# Mutations in a minibinder against a Rubrobacter hemerythrin-like protein

The binder covers a mostly helical surface of a hemerythrin-like domain-containing protein from Rubrobacter. One target helix presents histidines, leucines and a valine between charged residues, while a second helix and the amino terminus border the site.

Target sequence: MKRHPALREFSDDHHRGLVHALRLRRAAAGEGGELGEVARAFERFFREETEEHFEKEERVLLPVAEAAGVSPQEPDIRRMLGEHVEIRRLVRRLEEEAAAGNVRPETLREAGRLLEDHIRLEERRVFPMLERSLSEETLAELRRRIAAFSVDQGGGSNP

The starting design is a 65-residue minibinder with two helices: MTRDERIAAFILGFMAEVKRDLAAAQEALRRSGDGAERARLRQEIADYRELLEDLEPHRENHLPD

Predicted starting complex, target first:
């Protein structure tokens, strides 16, 4: 079953996240690229794509869902938002380690694992719950608001 | 190529990379006699399989209806 069009822009961001998650874990295991290079690529990906992805979820997706009756206290939504905080913290830690010339394998492994688990949470639990819970009218409104958000932020990402 | 076609091709290429790594891990498991190494390889194989399962719906989202 294809992802509902209103959520597809969020899912479209996730495949690139999965690539980075694997690269982080392989570099941490000594089976991938150099630690600094992998860290910098992930930091760029976060800055250029992930931060806006989180902001769209936090400022558009979840408020529209809440207005439609999906409580922000749902366990999977609370976990999702907690993971946004933790991923931001890990990226800041990677930035500090890279600036010191000492990117740690443990930090890369943790970031890769958390990113993969986070994408899985959204794809397997949060998005299906929203697809079941939101009416087609609400999903159409969500789609319009996502499009408007992207215009205000200087356009959506395009690989 | 259209945007959808570029994305689907990218995902397919990444899946091919993961499949090669999966095959290598499976071969290493067949040769391994060490219990700790076998346990690590089994977990690695499971992780690659789960990643492929995650990637397939993303690829499908960009295929023609």
């Amino acid at each position: 079953m294809k992802r509902h069009p209103a959520l597809r822009e969020f899912s479209d961001d996730h495949h690139r996240g999965l690539v980075h998650a694997l690269r982080l874990r392989r570099a941490a295991a000594g089976e991938g690229g150099e630690l600094g290079e992998v860290a910098r690529a992930f930091e760029r990906f976060f800055r250029e794509e992930t931060e806006e992805h989180f902001e769209k979820e936090e400022r558009v997706l979840l408020p529209v869902a809440e207005a439609a009756g999906v409580s922000p206290q749902e366990p999977d939504i609370r976990r999702m938002l907690g993971e946004h905080v933790e991923i931001r913290r890990l990226v800041r830690r990677l930035e500090e380690e890279a600036a010191a010339g000492n990117v740690r394998p443990e930090t890369l492994r943790e970031a890769g694992r958390l990113l993969e688990d986070h994408i899985r949470l959204e794809e397997r639990r949060v998005f299906p719950m929203l697809e079941r819970s939101l009416s087609e009218e609400t999903l159409a409104e969500l789609r319009r608001r996502i499009a408007a958000f992207s215009v205000d932020q200087g356009g959506g990402s395009n690989p | 190529m259209t945007r959808d076609e570029r994305i689907a091709a990218f995902i397919l290429g990444f899946m091919a990379e993961v499949k090669r790594d999966l095959a290598a891990a499976q071969e290493a498991l067949r040769r391994s006699g060490d219990g700790a190494e076998r346990a690590r390889l089994r977990q690695e194989i499971a992780d690659y399989r789960e990643l492929l399962e995650d990637l397939e719906p993303h690829r499908e989202n960009h295929l023609p209806d």

All structures and outcomes are computed, so statements about binding describe predicted interface quality, untested by experiment. Each round mutates the best design so far, called the reference, and is judged against it.

## Round 1: E44N and E50D

On the binder's second helix, Glu44 lies near the like-charged target Glu31, and Glu50 forms salt bridges with target Arg120 and Arg124. Mutating both gives a predicted loss. Asn44 has no steady contact and Asp50 scarcely reaches the arginines. The shorter acid may be responsible, although the pair does not isolate it.

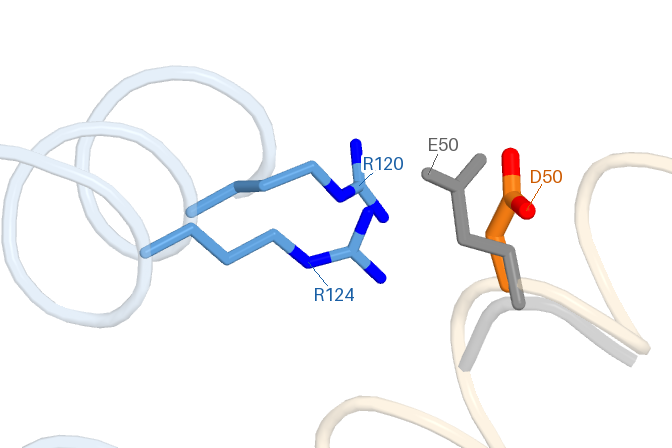
E50D beside target Arg120 and Arg124, with the old side chain gray, the new one orange and target residues blue. Only one of the repeated predictions is pictured each time, with dashes for its possible hydrogen bonds; some don't hold up in repeat predictions, and the text doesn't count them.

## Round 2: I11F

Ile11, on the binder's first helix, rests against target His15. With phenylalanine there, the modelled interaction gets much weaker. The binder has no reliable placement, perhaps because the ring is too bulky for this space.

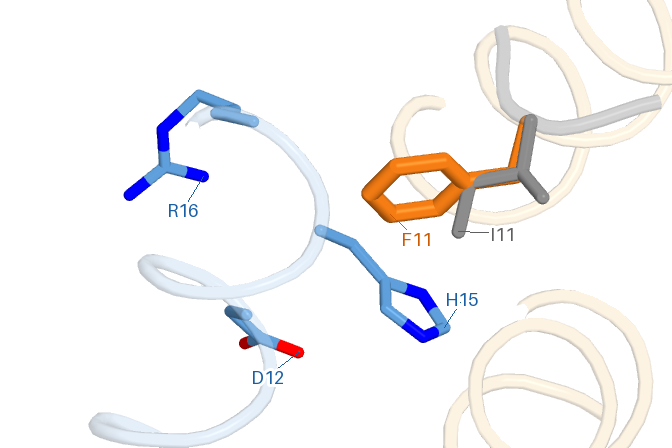
I11F with target Asp12, His15 and Arg16.

## Round 3: E50S

Binder Glu50, the partner of target Arg120 and Arg124, now changes alone. The result is a predicted loss. Ser50 hydrogen-bonds to Arg120 but cannot form salt bridges. Together with round 1, this suggests that both charge and reach matter here.

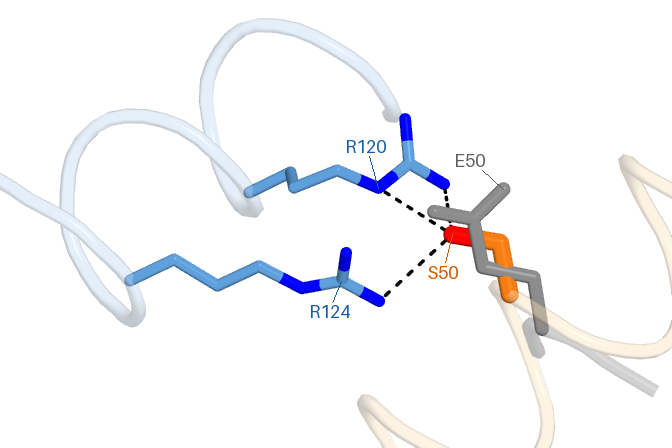
E50S with target Arg120 and Arg124.

## Round 4: F14M and L55M

Methionine replaces both first-helix Phe14, which covers target Val19 and Leu22, and second-helix Leu55, which meets target Leu18. A large predicted loss follows. No dependable binding arrangement emerges; flexible side chains may fit this hydrophobic patch poorly, but neither mutation can be singled out.

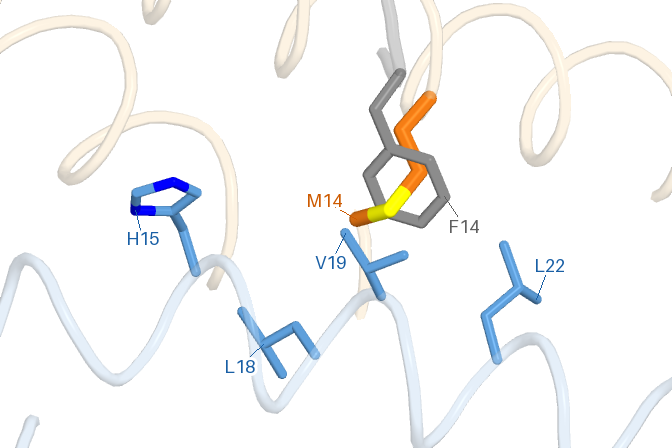
F14M with target His15, Leu18, Val19 and Leu22.

## Round 5: F10E and H62V

Phe10, on the binder's first helix, lies against target His15 and Val19, while His62, ending the second, hydrogen-bonds to target Asp12. The modelled interaction gets much stronger, and both mutations enter the reference.

Glu10 hydrogen-bonds to target His15 and forms a salt bridge with target Arg16. Val62 only grazes target Arg8, which gains a salt bridge with binder Asp4. Better charge pairing is a plausible explanation, though the credit belongs to the two mutations together.

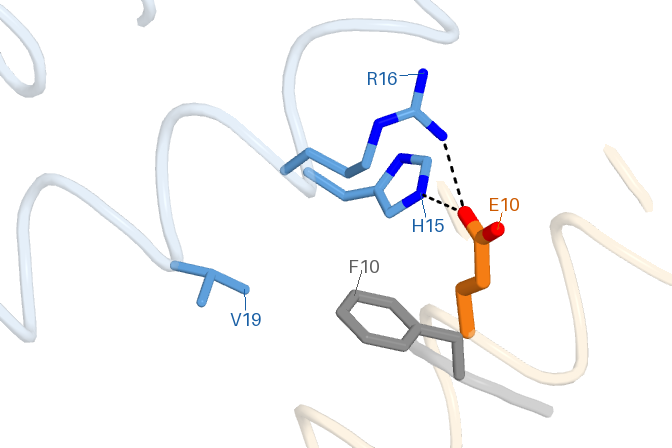
F10E with target His15, Arg16 and Val19.

## Round 6: I7A

Ile7, on the binder's first helix, sits against target Asp12. Trimming it to alanine weakens the modelled interaction. Ala7 merely brushes target His15, and binder Arg3 also loses its packing against Asp12, so the larger side chain probably helps seat this end of the helix.

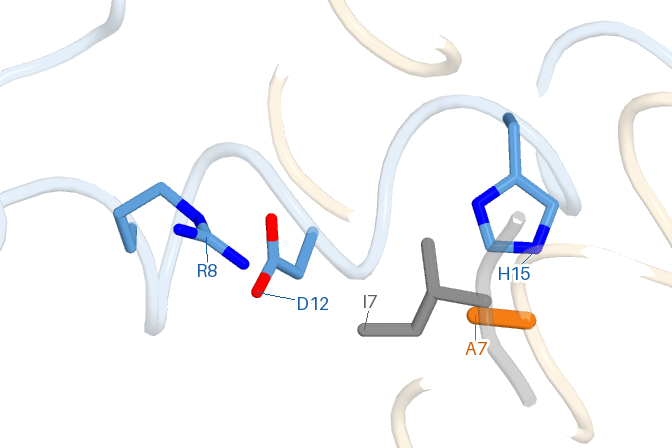
I7A with target Arg8, Asp12 and His15.

## Round 7: D21N and L55Y

Asp21, on the binder's first helix, pairs with target Arg26, and Leu55 now touches target His15. The mutations bring a predicted loss. Tyr55 contacts target His15 and Leu18 and hydrogen-bonds to the His15 backbone, but Asn21 gives up the salt bridge and binder His58 leaves target His14. Either the missing charge or crowding by tyrosine could be the cause.

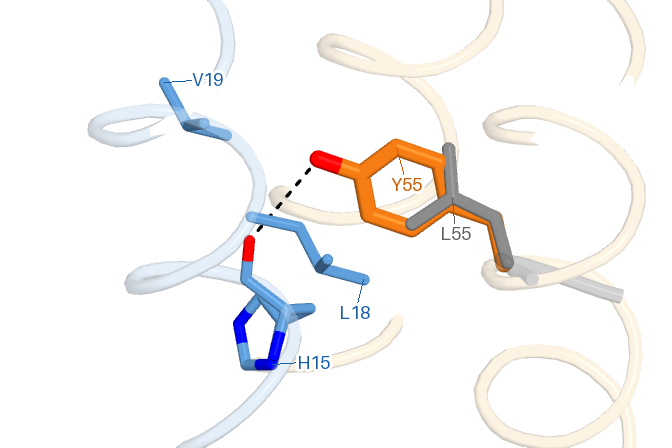
L55Y with target His15, Leu18 and Val19.

## Round 8: F14A and L55S

Binder Phe14 spans target Leu18, Val19 and Leu22, with Leu55 against target His15. Shrinking both makes the modelled interaction much weaker. Ala14 and Ser55 retain only glancing contacts, suggesting a cost from lost hydrophobic packing at one or both positions.

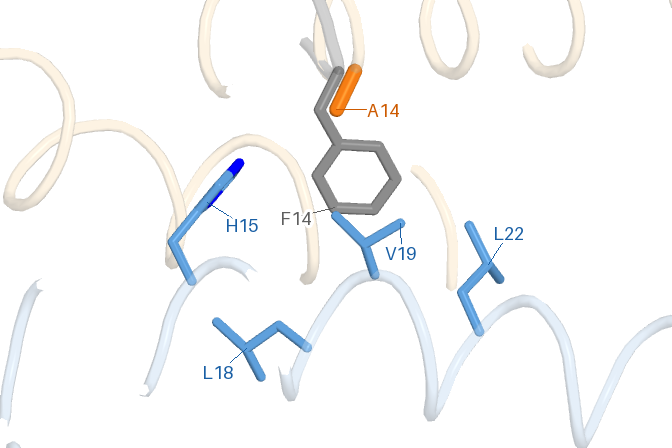
F14A with target His15, Leu18, Val19 and Leu22.

## Round 9: E10D and E60D

Binder Glu10 engages target His15 and Arg16, whereas Glu60, late in the second helix, hardly meets target Lys2. Shortening both leaves the prediction about the same, and the reference stands. Asp10 loses the hydrogen bond and salt bridge, while Asp60 stays marginal. The contacts do not explain this tolerance, which cautions against crediting round 5 to those bonds alone.

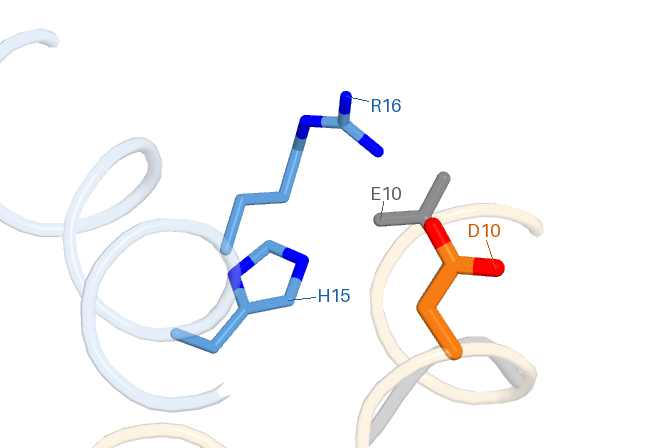
E10D with target His15 and Arg16.

## Round 10: F14N

Asparagine replaces the binder ring that covers target Leu18, Val19 and Leu22. The modelled interaction is essentially unchanged, and Phe14 is retained. Asn14 still meets Val19, and binder Glu44 and Tyr48 engage target Arg26 as Asp21 releases it, possibly compensating. The ring thus appears dispensable, pointing toward Leu55, or the combined changes, in rounds 4 and 8.

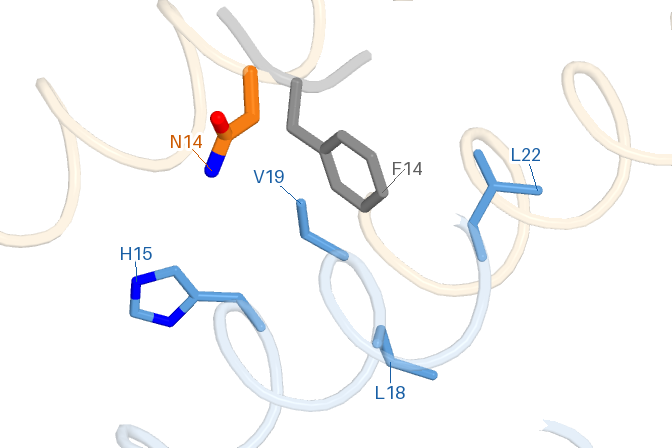
F14N with target His15, Leu18, Val19 and Leu22.

## Round 11: L51F

Leu51, on the binder's second helix, contacts target Leu18 and Leu22. Phenylalanine yields a predicted gain and is carried forward. Phe51 keeps both contacts and adds target Val19, while binder Phe14 trades Leu18 and Leu22 for target His15. The larger side chain likely fills the hydrophobic patch better, even though binder Asp21 loses its salt bridge.

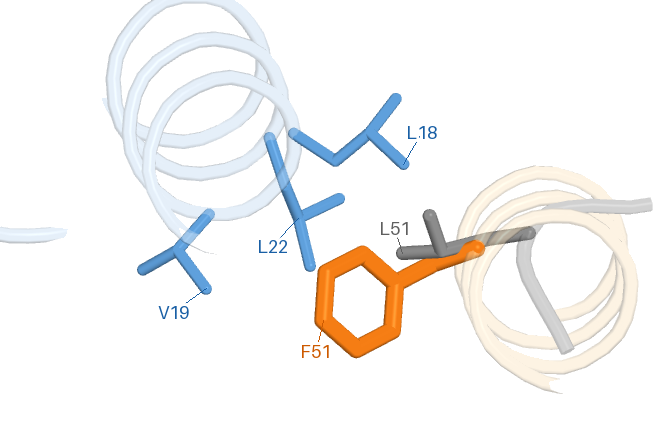
L51F with target Leu18, Val19 and Leu22.

## Round 12: D47W

Asp47, a turn before Phe51 in the binder, forms salt bridges with target Arg25 and Arg26. With tryptophan, the modelled interaction gets weaker. Trp47 lies against both arginines and target Ala29, but that packing apparently cannot replace the charge pairing.

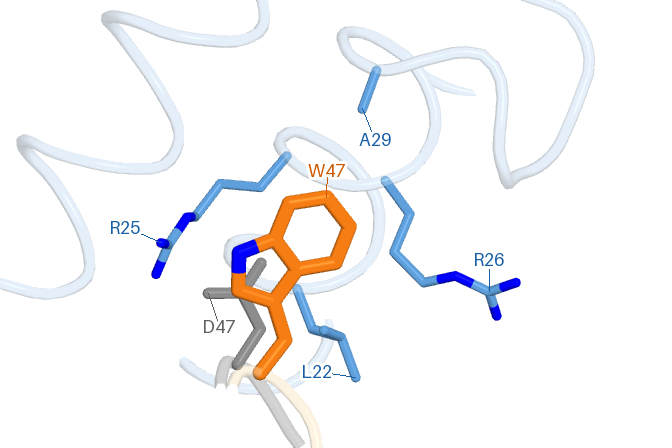
D47W with target Leu22, Arg25, Arg26 and Ala29.

## Round 13: Y48R and N61I

On the binder's second helix, Tyr48 rests on target Leu22 and Arg26, while Asn61 makes hydrogen bonds with target Arg3 and Arg8. The predicted loss is large. The binder shifts, with Arg48 pairing with target Glu31 but approaching the like-charged Arg25 and Arg26, and Ile61 only skimming target Asp12. Repulsion and lost hydrogen bonds may both contribute.

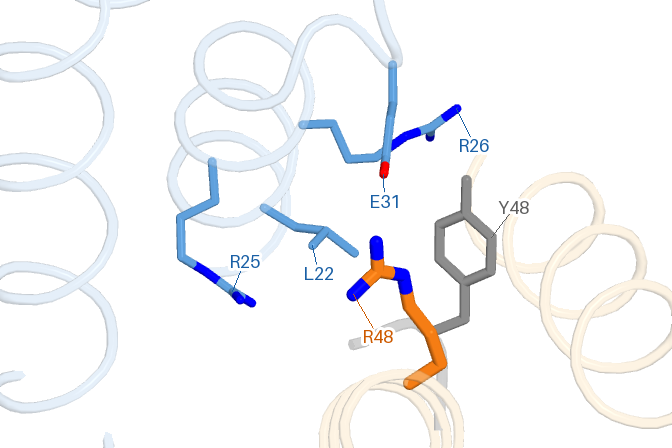
Y48R with target Leu22, Arg25, Arg26 and Glu31.

## Round 14: D21Y and H58L

Binder Asp21 now lacks a steady partner; second-helix His58 hydrogen-bonds to the backbone of target Ser11 and touches target His14 and Glu123. Neither a predicted gain nor a loss results, so the reference stays. Tyr21 meets target Leu22 and Arg26, and Leu58 meets target His14, His15 and Glu123. Added packing may offset the lost hydrogen bond.

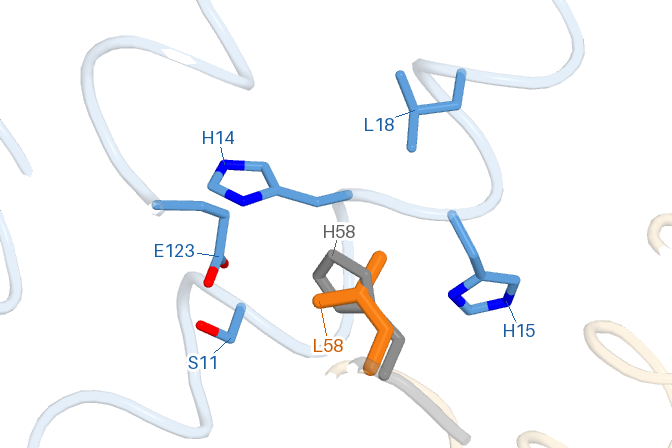
H58L with target Ser11, His14, His15, Leu18 and Glu123.

## Round 15: H58L

Binder His58, in contact with target Ser11, His14 and Glu123, is next mutated alone. The modelled interaction holds level, and the mutation is not kept. Leu58 makes the same contacts as in round 14, implying that neither the hydrogen bond nor the Tyr21 packing is decisive.

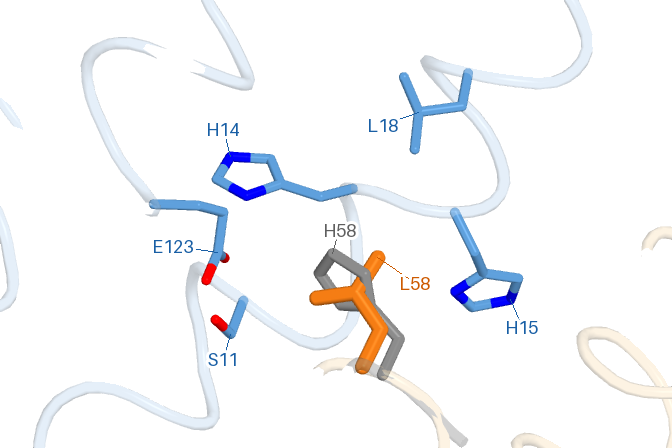
H58L among target Ser11, His14, His15, Leu18 and Glu123.

## Round 16: D54N

Asp54, on the binder's second helix, touches target Leu18 and forms salt bridges with target Arg120 and Arg124, close to the like-charged Glu116. Its amide counterpart produces a large predicted loss. The binder can no longer be placed with confidence. Since asparagine is nearly the same size, the negative charge is probably what matters.

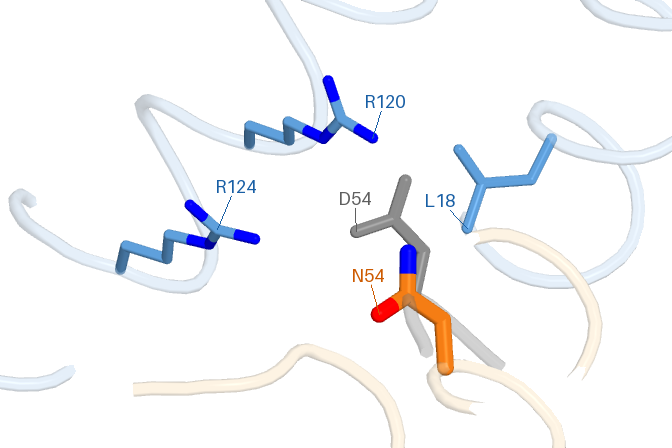
D54N with target Leu18, Arg120 and Arg124.

## The final design: F10E, L51F and H62V

The best design has a confidently modelled interface and represents a large predicted gain over the start.

Final sequence: MTRDERIAAEILGFMAEVKRDLAAAQEALRRSGDGAERARLRQEIADYREFLEDLEPHRENVLPD

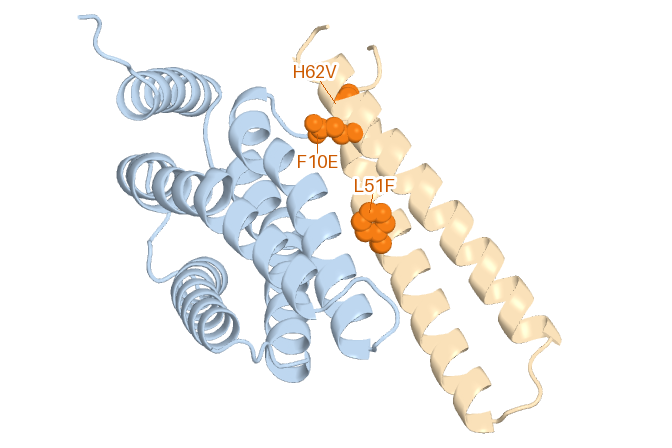
The final complex, with the target pale blue, the binder pale orange and the side chains changed by F10E, L51F and H62V as orange spheres.

## What the predictions favor

The predictions favor a hydrophobic center flanked by acids facing the target's arginines. Binder Phe51 covers target Leu18, Val19 and Leu22, while isoleucine is preferred to alanine at binder position 7 and to phenylalanine at 11. Leucine is the safest choice at 55, although every loss there involves a second mutation.

Among the binder's acids, Asp54 matters most clearly, facing target Arg120 and Arg124. Position 50 favors the reach of glutamate toward target Arg120, and position 47 an acid beside target Arg25 and Arg26. An acid at binder position 10 is favored in combination with Val62, while position 14 tolerates asparagine and 58 tolerates leucine.

The predictions argue against neutralizing binder positions 47, 50 or 54, and against replacing Tyr48 and Asn61 together with arginine and isoleucine.